# Nanobody design against a DUF429 domain-containing protein

The target is a DUF429 domain-containing protein from a Saprospirales bacterium: MECLWGIDFGARRSGKTAVAIAIEGKVHFHQVEKGIDTDAWIENLMEKHPPTVVAIDAPLSLPAGWCGGIGDLFYRQCDEELKAMSPLFLGGLTGRAVKFSRKARVAGIDIIEAYPKGVVAKLLNCEYPEVGEDLSPLMKLLPEGTDLQLTAQPANEHQLDALICLVTAFRFAAEEAMTFGKYGEGLIYL

The starting nanobody, numbered sequentially along its chain, is: QVQLQESGGGLVQAGGSLRLSCAASGRTSSLSIVGWFRQAPGKEREFVTAIILRDGFTNYADSVKGRFTISRDNAKNTAYLQMNSLKPEDTAVYYCAGVEFDSDGRRIKEIYWGQGTQVTVSS

Backbone model:
Amino acid sequence: MECLWGIDFGARRSGKTAVAIAIEGKVHFHQVEKGIDTDAWIENLMEKHPPTVVAIDAPLSLPAGWCGGIGDLFYRQCDEELKAMSPLFLGGLTGRAVKFSRKARVAGIDIIEAYPKGVVAKLLNCEYPEVGEDLSPLMKLLPEGTDLQLTAQPANEHQLDALICLVTAFRFAAEEAMTFGKYGEGLIYL
Amino acid sequence: QVQLQESGGGLVQAGGSLRLSCAASGRTSSLSIVGWFRQAPGKEREFVTAIILRDGFTNYADSVKGRFTISRDNAKNTAYLQMNSLKPEDTAVYYCAGVEFDSDGRRIKEIYWGQGTQVTVSS
Repeated sequence: MECLWGIDFGARRSGKTAVAIAIEGKVHFHQVEKGIDTDAWIENLMEKHPPTVVAIDAPLSLPAGWCGGIGDLFYRQCDEELKAMSPLFLGGLTGRAVKFSRKARVAGIDIIEAYPKGVVAKLLNCEYPEVGEDLSPLMKLLPEGTDLQLTAQPANEHQLDALICLVTAFRFAAEEAMTFGKYGEGLIYL
Repeated sequence: QVQLQESGGGLVQAGGSLRLSCAASGRTSSLSIVGWFRQAPGKEREFVTAIILRDGFTNYADSVKGRFTISRDNAKNTAYLQMNSLKPEDTAVYYCAGVEFDSDGRRIKEIYWGQGTQVTVSS
């Protein structure tokens, strides 16, 4: 069975990174502790539960103009389409995410950029969900025939965002995800 | 407002080195990014390198990777571009830029440009 991940990617030692892992139809949440190096922690977790698809809430590319190509210096087309923050405003988080994505692709993992705020705004068309709310609307975004069971409810906003990224991973794997941006500069999937 | 002043340009032989400085004055705490761009005769201005002031994240154009290093001295409000192994293709006017985002990072509020400093690399 495929192992799919959703990642809410936070600052290196902040303790704000969460991973939602789907294995054998069940979702498990993992959370890094404050002070622990998130990047090493994710790599160790991948050794235990190797994914085929990862959807991560972080920029996986830089604007074309920043890279010496034709385009805007500070925003990718996907950022403009979704009114997202500049990858450069996010600073070193973007650099870490780009590095992580390159390693994942060398390992044969399909890694995609997700955007939970975009899922809520474009697909749910409702207020951003809070911890403890009914997640049925979110779970209805899963591809038809997907039987996925949460082993626990998200314990915090980071686990909730990781779950939203996981839904994007399923939609991508089923070729149902929406895409934003232009090929070659980087795409955001919903 | 932010004012940027470049210095350190000049004539150098291929294989040589130069260090450019970009001194910032005014409301410098508003800057998120300081970077270097260059413009050769007959060409458009192109990105060289930048540093994100909050966390020191840097990026470099492929053409300068391994040869150029951006750094900064926060106490002096000054960014530096160390240019090593210079090539004739590096000949250009070099501009310092400072970037201010809106508070949520979704729009550029202002880009501040210096006047430029000429770098000429002879073969």

All structures, and every verdict on whether a swap helps or harms binding, are computed rather than measured.

## CDR3 against the target's S86 and F89

Provided F101M and G105H are present, the nanobody's hold on the target is predicted to loosen greatly. In the starting design, F101 in CDR3 rests against the target's S86 and F89, while the backbone of G105 hydrogen-bonds to the target's Y75 and S86. The variant has no reliable pose. Losing a flat aromatic ring could be responsible, as could crowding a close backbone approach with histidine. Neither swap is kept.

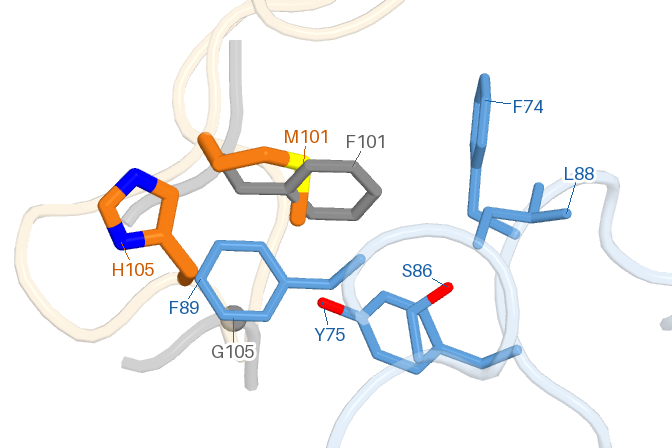
F101M and G105H overlaid on the earlier pose near the target's Y75, S86 and F89, with old side chains gray, new ones orange and target residues blue. Here and below, any dashes link polar atoms that lie close in one sampled model; a bond that most other predictions lack is treated as absent in the text.

## CDR2 around the target's W66 and G91

Together, T58A and N59G are predicted to stabilize the complex. In CDR2, T58 has no steady target contact and N59 lies against the target's W66; their smaller replacements only graze that tryptophan. The nanobody's F57 shifts from the target's G91, G92 and G95 to its L62. Trimming the side chains may let the loop settle more comfortably, though neither swap can be credited alone. Both carry forward into the best design so far.

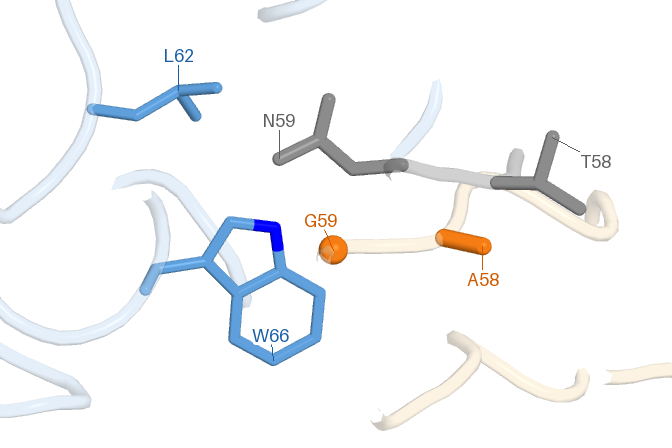
T58A and N59G beside the target's L62 and W66.

With G59N and S103N in place, the target is expected to be engaged less well than by the best design so far. Asparagine at 59 again meets the target's W66, and position 103 in CDR3 only brushes the target's F89 before and after. The nanobody's F57 regains the target's G95, while its R106 leaves the target's M85. The result is consistent with a preference for glycine at 59, but S103N may contribute. The pair is dropped.

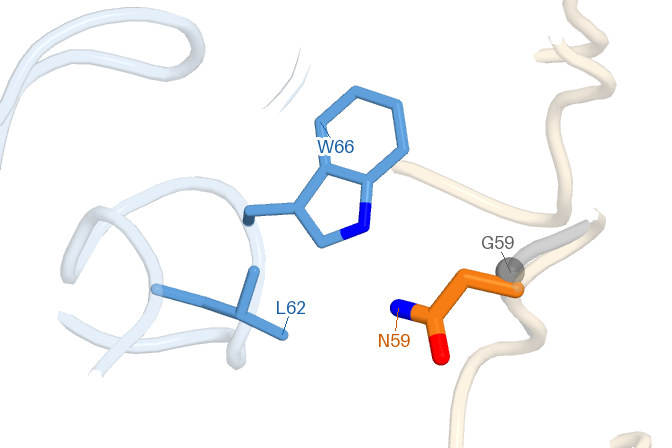
G59N near the target's L62 and W66, with the old nanobody overlaid on the new pose.

Introducing D55I alone is predicted to lower binding. D55 in CDR2 sits against the target's G91 and hydrogen-bonds to the backbone of its G92. Isoleucine keeps the first contact but has no polar group for the second. The nanobody's R54 and R106 also lose hydrogen bonds, to the target's F89 and Y75 respectively. The exposed backbone here appears to need a polar partner, so D55 stays.

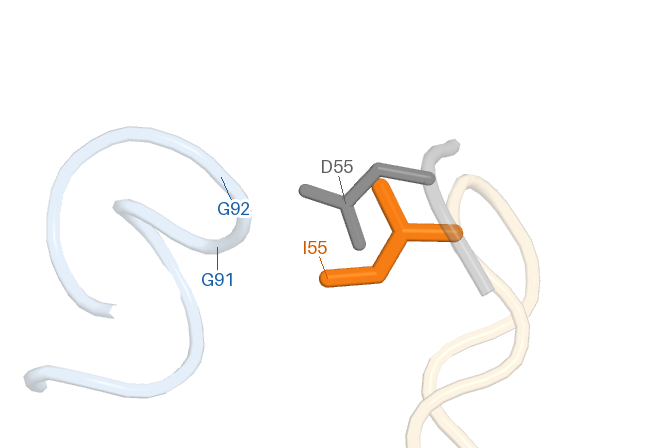
D55I beside the target's G91 and G92.

Provided A50T and D102P are present, the modelled hold on the target loosens sharply. Position 50 in CDR2 lies against the target's W66 as either alanine or threonine, and position 102 in CDR3 remains at the fringe of the target's F89. The nanobody's I33 loses its contact with W66, and F57 moves from the target's L62 back to the three glycines. A branched side chain may crowd the tryptophan, or proline may restrict the CDR3 backbone. Both swaps are discarded.

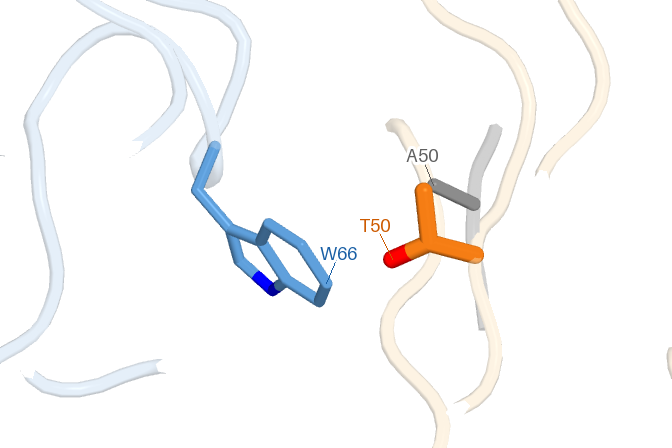
A50T next to the target's W66.

## CDR1 and CDR3 around the target's F74 and Y75

The combination of I33E and F101Y is predicted to destabilize the complex severely. In the best design so far, I33 in CDR1 nestles among the target's W66, F74 and L88, and F101 meets its F74, Y75, S86 and F89. No dependable pose emerges for the variant. A charge among hydrophobic side chains is probably costly, and the added hydroxyl at 101 may also fit poorly. Neither is retained.

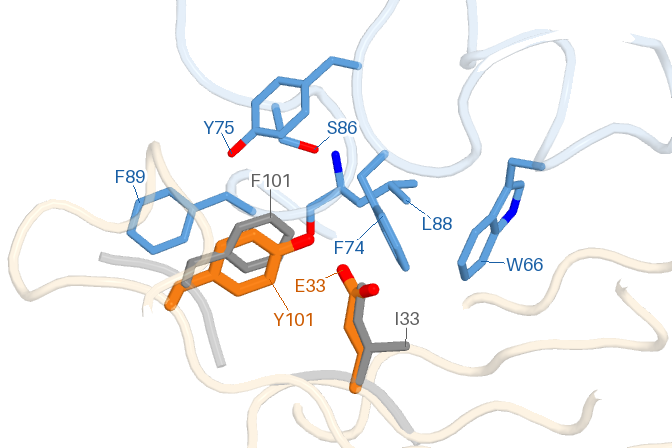
I33E and F101Y overlaid on the earlier pose among the target's W66, F74, Y75, L88 and F89.

With G105L and R106F in place, the target is predicted to be engaged less well. Leucine at 105 loses glycine's backbone hydrogen bonds and finds no steady contact. R106 hydrogen-bonds to the target's Y75, Y115 and K83 backbone, whereas phenylalanine simply leans on the target's M85 and F89.

The swap at 106 does remove a positive charge from beside the target's K117, and the nanobody's R107 gains a salt bridge to the target's E80. These gains seem insufficient to replace the loop's original hydrogen bonds, and the pair is set aside.

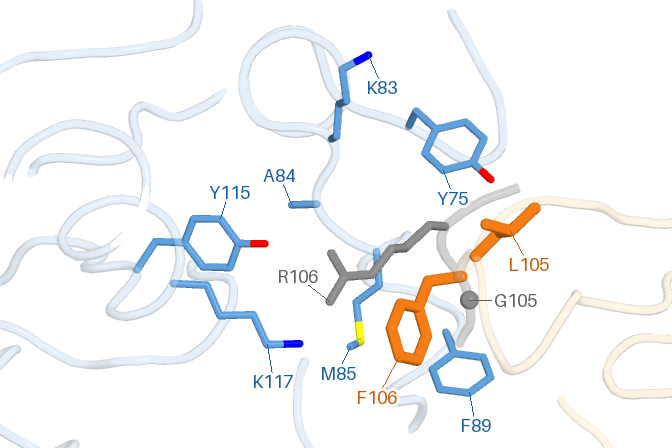
G105L and R106F near the target's Y75, K83, M85, F89, Y115 and K117.

Introducing G59W and R106W is expected to reduce binding. Tryptophan at 59 spreads across the target's L62, W66, L88, T94 and G95, but the nanobody's I33 loses the target's W66 and F74, and its I52 loses L88. Tryptophan at 106 keeps only the backbone hydrogen bond to the target's Y75. Displaced hydrophobic packing and the loss of arginine's polar contacts are both plausible causes. Neither swap carries forward.

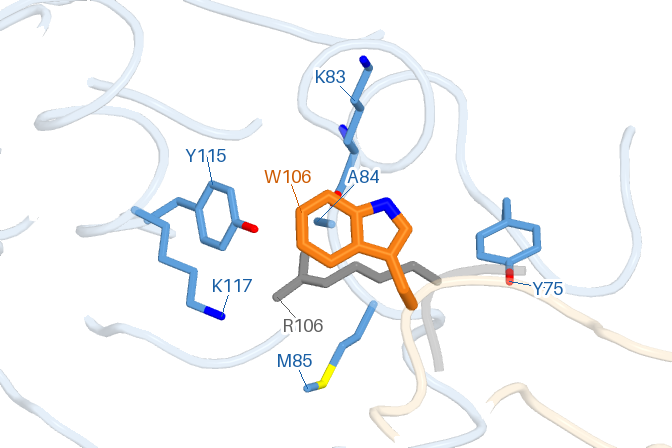
R106W near the target's Y75, K83, M85, Y115 and K117.

Provided A50G and F101H are present, the predicted hold on the target becomes far weaker. Glycine removes the methyl group that rests on the target's W66, and histidine puts a smaller, more polar ring where F101 meets the target's aromatic cluster. The variant cannot be placed with confidence. This design alone does not separate the two effects, and it is rejected.

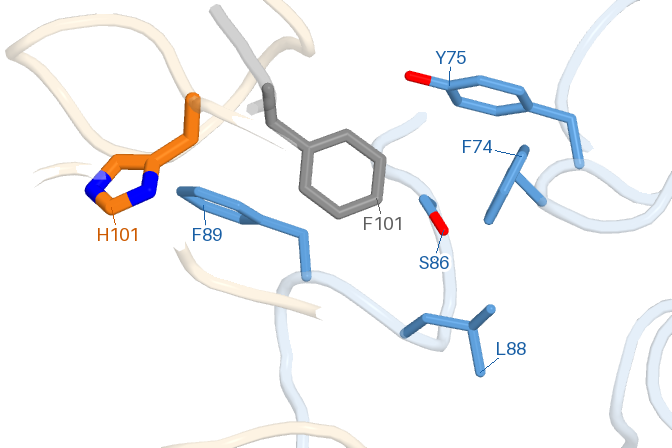
F101H overlaid on the earlier pose near the target's F74, Y75, S86 and F89.

Together, I33F and I108A are predicted to destabilize the complex. Phenylalanine at 33 reaches the same target residues as isoleucine: W66, F74 and L88. Alanine at 108 in CDR3 still touches the target's F74, but trades packing against Y75 for a backbone hydrogen bond to it. The ring at 33 may fit less snugly, or the short side chain at 108 may leave Y75 poorly covered. Both isoleucines stay.

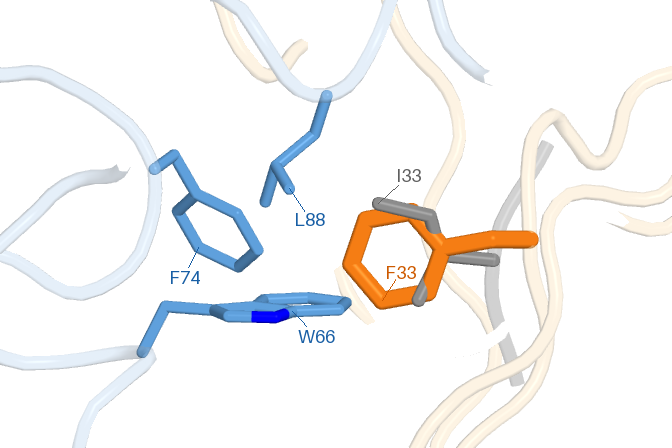
I33F among the target's W66, F74 and L88.

With F101L alone in place, the target is predicted to be engaged far less well. Leucine is hydrophobic, yet no trustworthy pose remains once it replaces the ring that meets the target's F74, Y75, S86 and F89. This single swap suggests that the site depends on phenylalanine's shape as well as its nonpolar character. It also fits the large predicted losses in the designs carrying methionine, tyrosine or histidine here. F101 is kept.

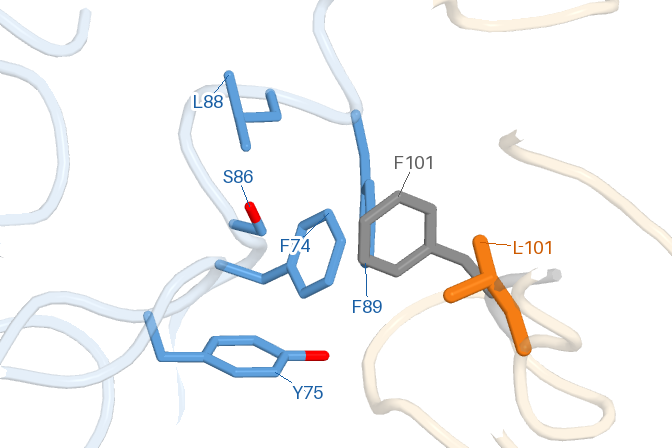
F101L among the target's F74, Y75, S86, L88 and F89.

## The target's W66, L88 and F89

Introducing G59Y alone is predicted to lower binding greatly. Where glycine only skims the target's W66, tyrosine presses against its L62, W66 and L88 and hydrogen-bonds to its G91 backbone. Meanwhile, the nanobody's I33 loses the target's W66 and F74, and framework residue F47 loses the target's L73. As with tryptophan here, the new contacts come with losses at I33, suggesting that a ring at 59 pushes the surfaces out of register. Glycine stays.

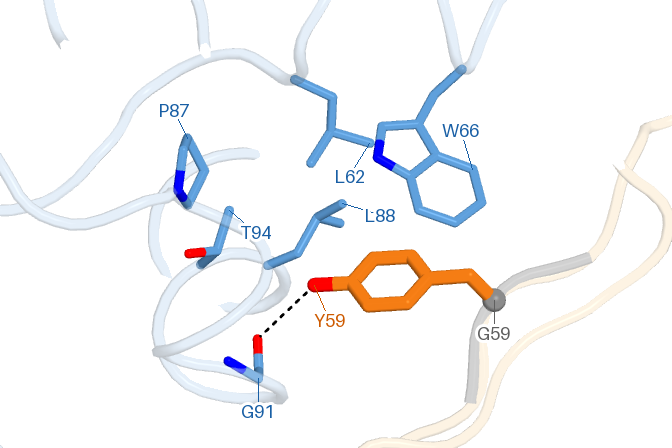
G59Y near the target's L62, W66, L88 and G91, with the old nanobody overlaid on the new pose.

Provided A50G and D104E are present, the nanobody's hold is predicted to tighten. Glycine at 50 makes only glancing contact with the target's W66, and position 104 in CDR3 stays at the edge of the target's M85 and F89. The contacts do not explain the gain, though extra room for W66 is one possibility. Since A50G is acceptable here, F101H is the likelier cause of their earlier predicted loss. Both swaps join the best design so far.

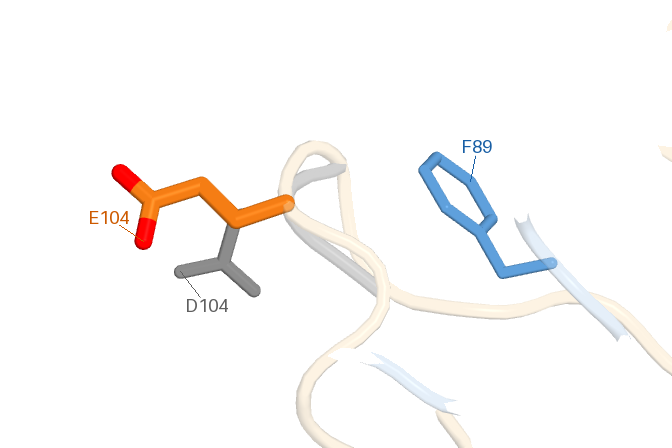
D104E near the target's F89.

The pairing of G59N and S103P is predicted to destabilize the complex strongly. Asparagine at 59 touches the target's L62 and W66 and hydrogen-bonds to the W66 backbone. Proline at 103, like serine, hardly reaches the target's F89, but the nanobody's F101 loses the target's F74. Proline may distort the loop that positions F101, although every design that adds a side chain back at 59 also fares worse. The pair is dropped.

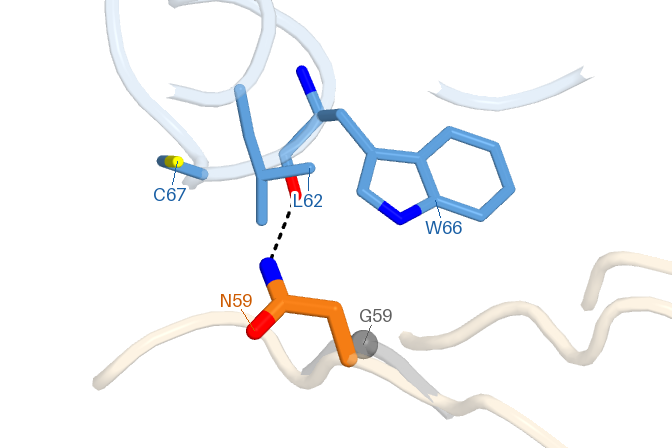
G59N near the target's L62, W66 and C67, with the old nanobody overlaid on the new pose.

With I52V alone in place, the target is predicted to be engaged better than by the best design so far. Isoleucine in CDR2 meets the target's L88 and G91, while the shorter valine keeps only G91. The nanobody's F57 gains the target's L88, G91 and G92, although its R106 leaves M85. Removing one carbon may make room for the F57 ring to settle against L88. The swap is kept.

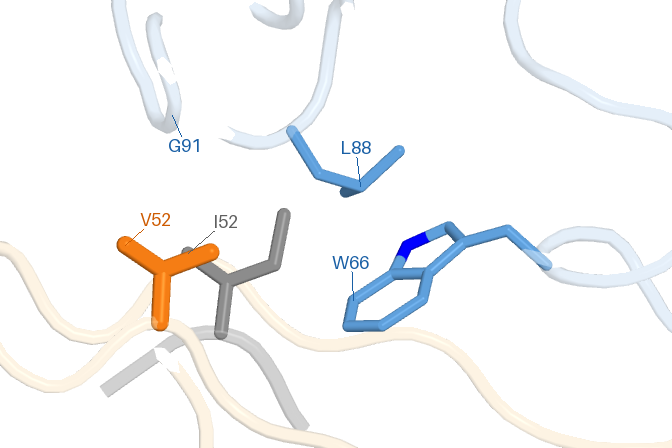
I52V near the target's W66, L88 and G91.

## The interface as a whole

The best design overall carries A50G, I52V, T58A, N59G and D104E. It has a confidently modelled interface and is predicted to bind far better than the starting nanobody.

Its sequence is: QVQLQESGGGLVQAGGSLRLSCAASGRTSSLSIVGWFRQAPGKEREFVTGIVLRDGFAGYADSVKGRFTISRDNAKNTAYLQMNSLKPEDTAVYYCAGVEFDSEGRRIKEIYWGQGTQVTVSS

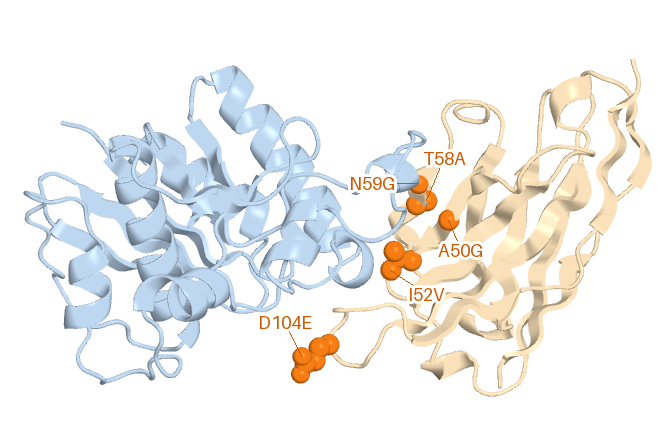
The final complex, with the target pale blue, the nanobody pale orange and the side chains that differ from the start shown as orange spheres.

The predictions favor a hydrophobic core built around the target's W66, F74, Y75, L88 and F89. Phenylalanine at nanobody position 101 is the clearest requirement, and the isoleucines at 33 and 108 are worth preserving, though each is changed only in paired swaps. The nanobody's F37, F47, F57 and V99 complete this packing, but their alternatives are untested.

Around that core, the predictions favor hydrogen bonds to the target's backbone. The nanobody's D55 reaches the target's G92, G105 pairs with S86, and R106 reaches K83, while the backbone of nanobody residues 105 to 107 holds the target's Y75. Designs that put bulky hydrophobic side chains at 55, 105 or 106 all fare worse, as do those with proline at 102 or 103.

Near the target's W66 and L88, the predictions favor small CDR2 side chains: glycine at 59, valine at 52 and, less certainly, glycine at 50 and alanine at 58. Large rings at 59 are best avoided, since the contacts they add appear to come at the expense of the core.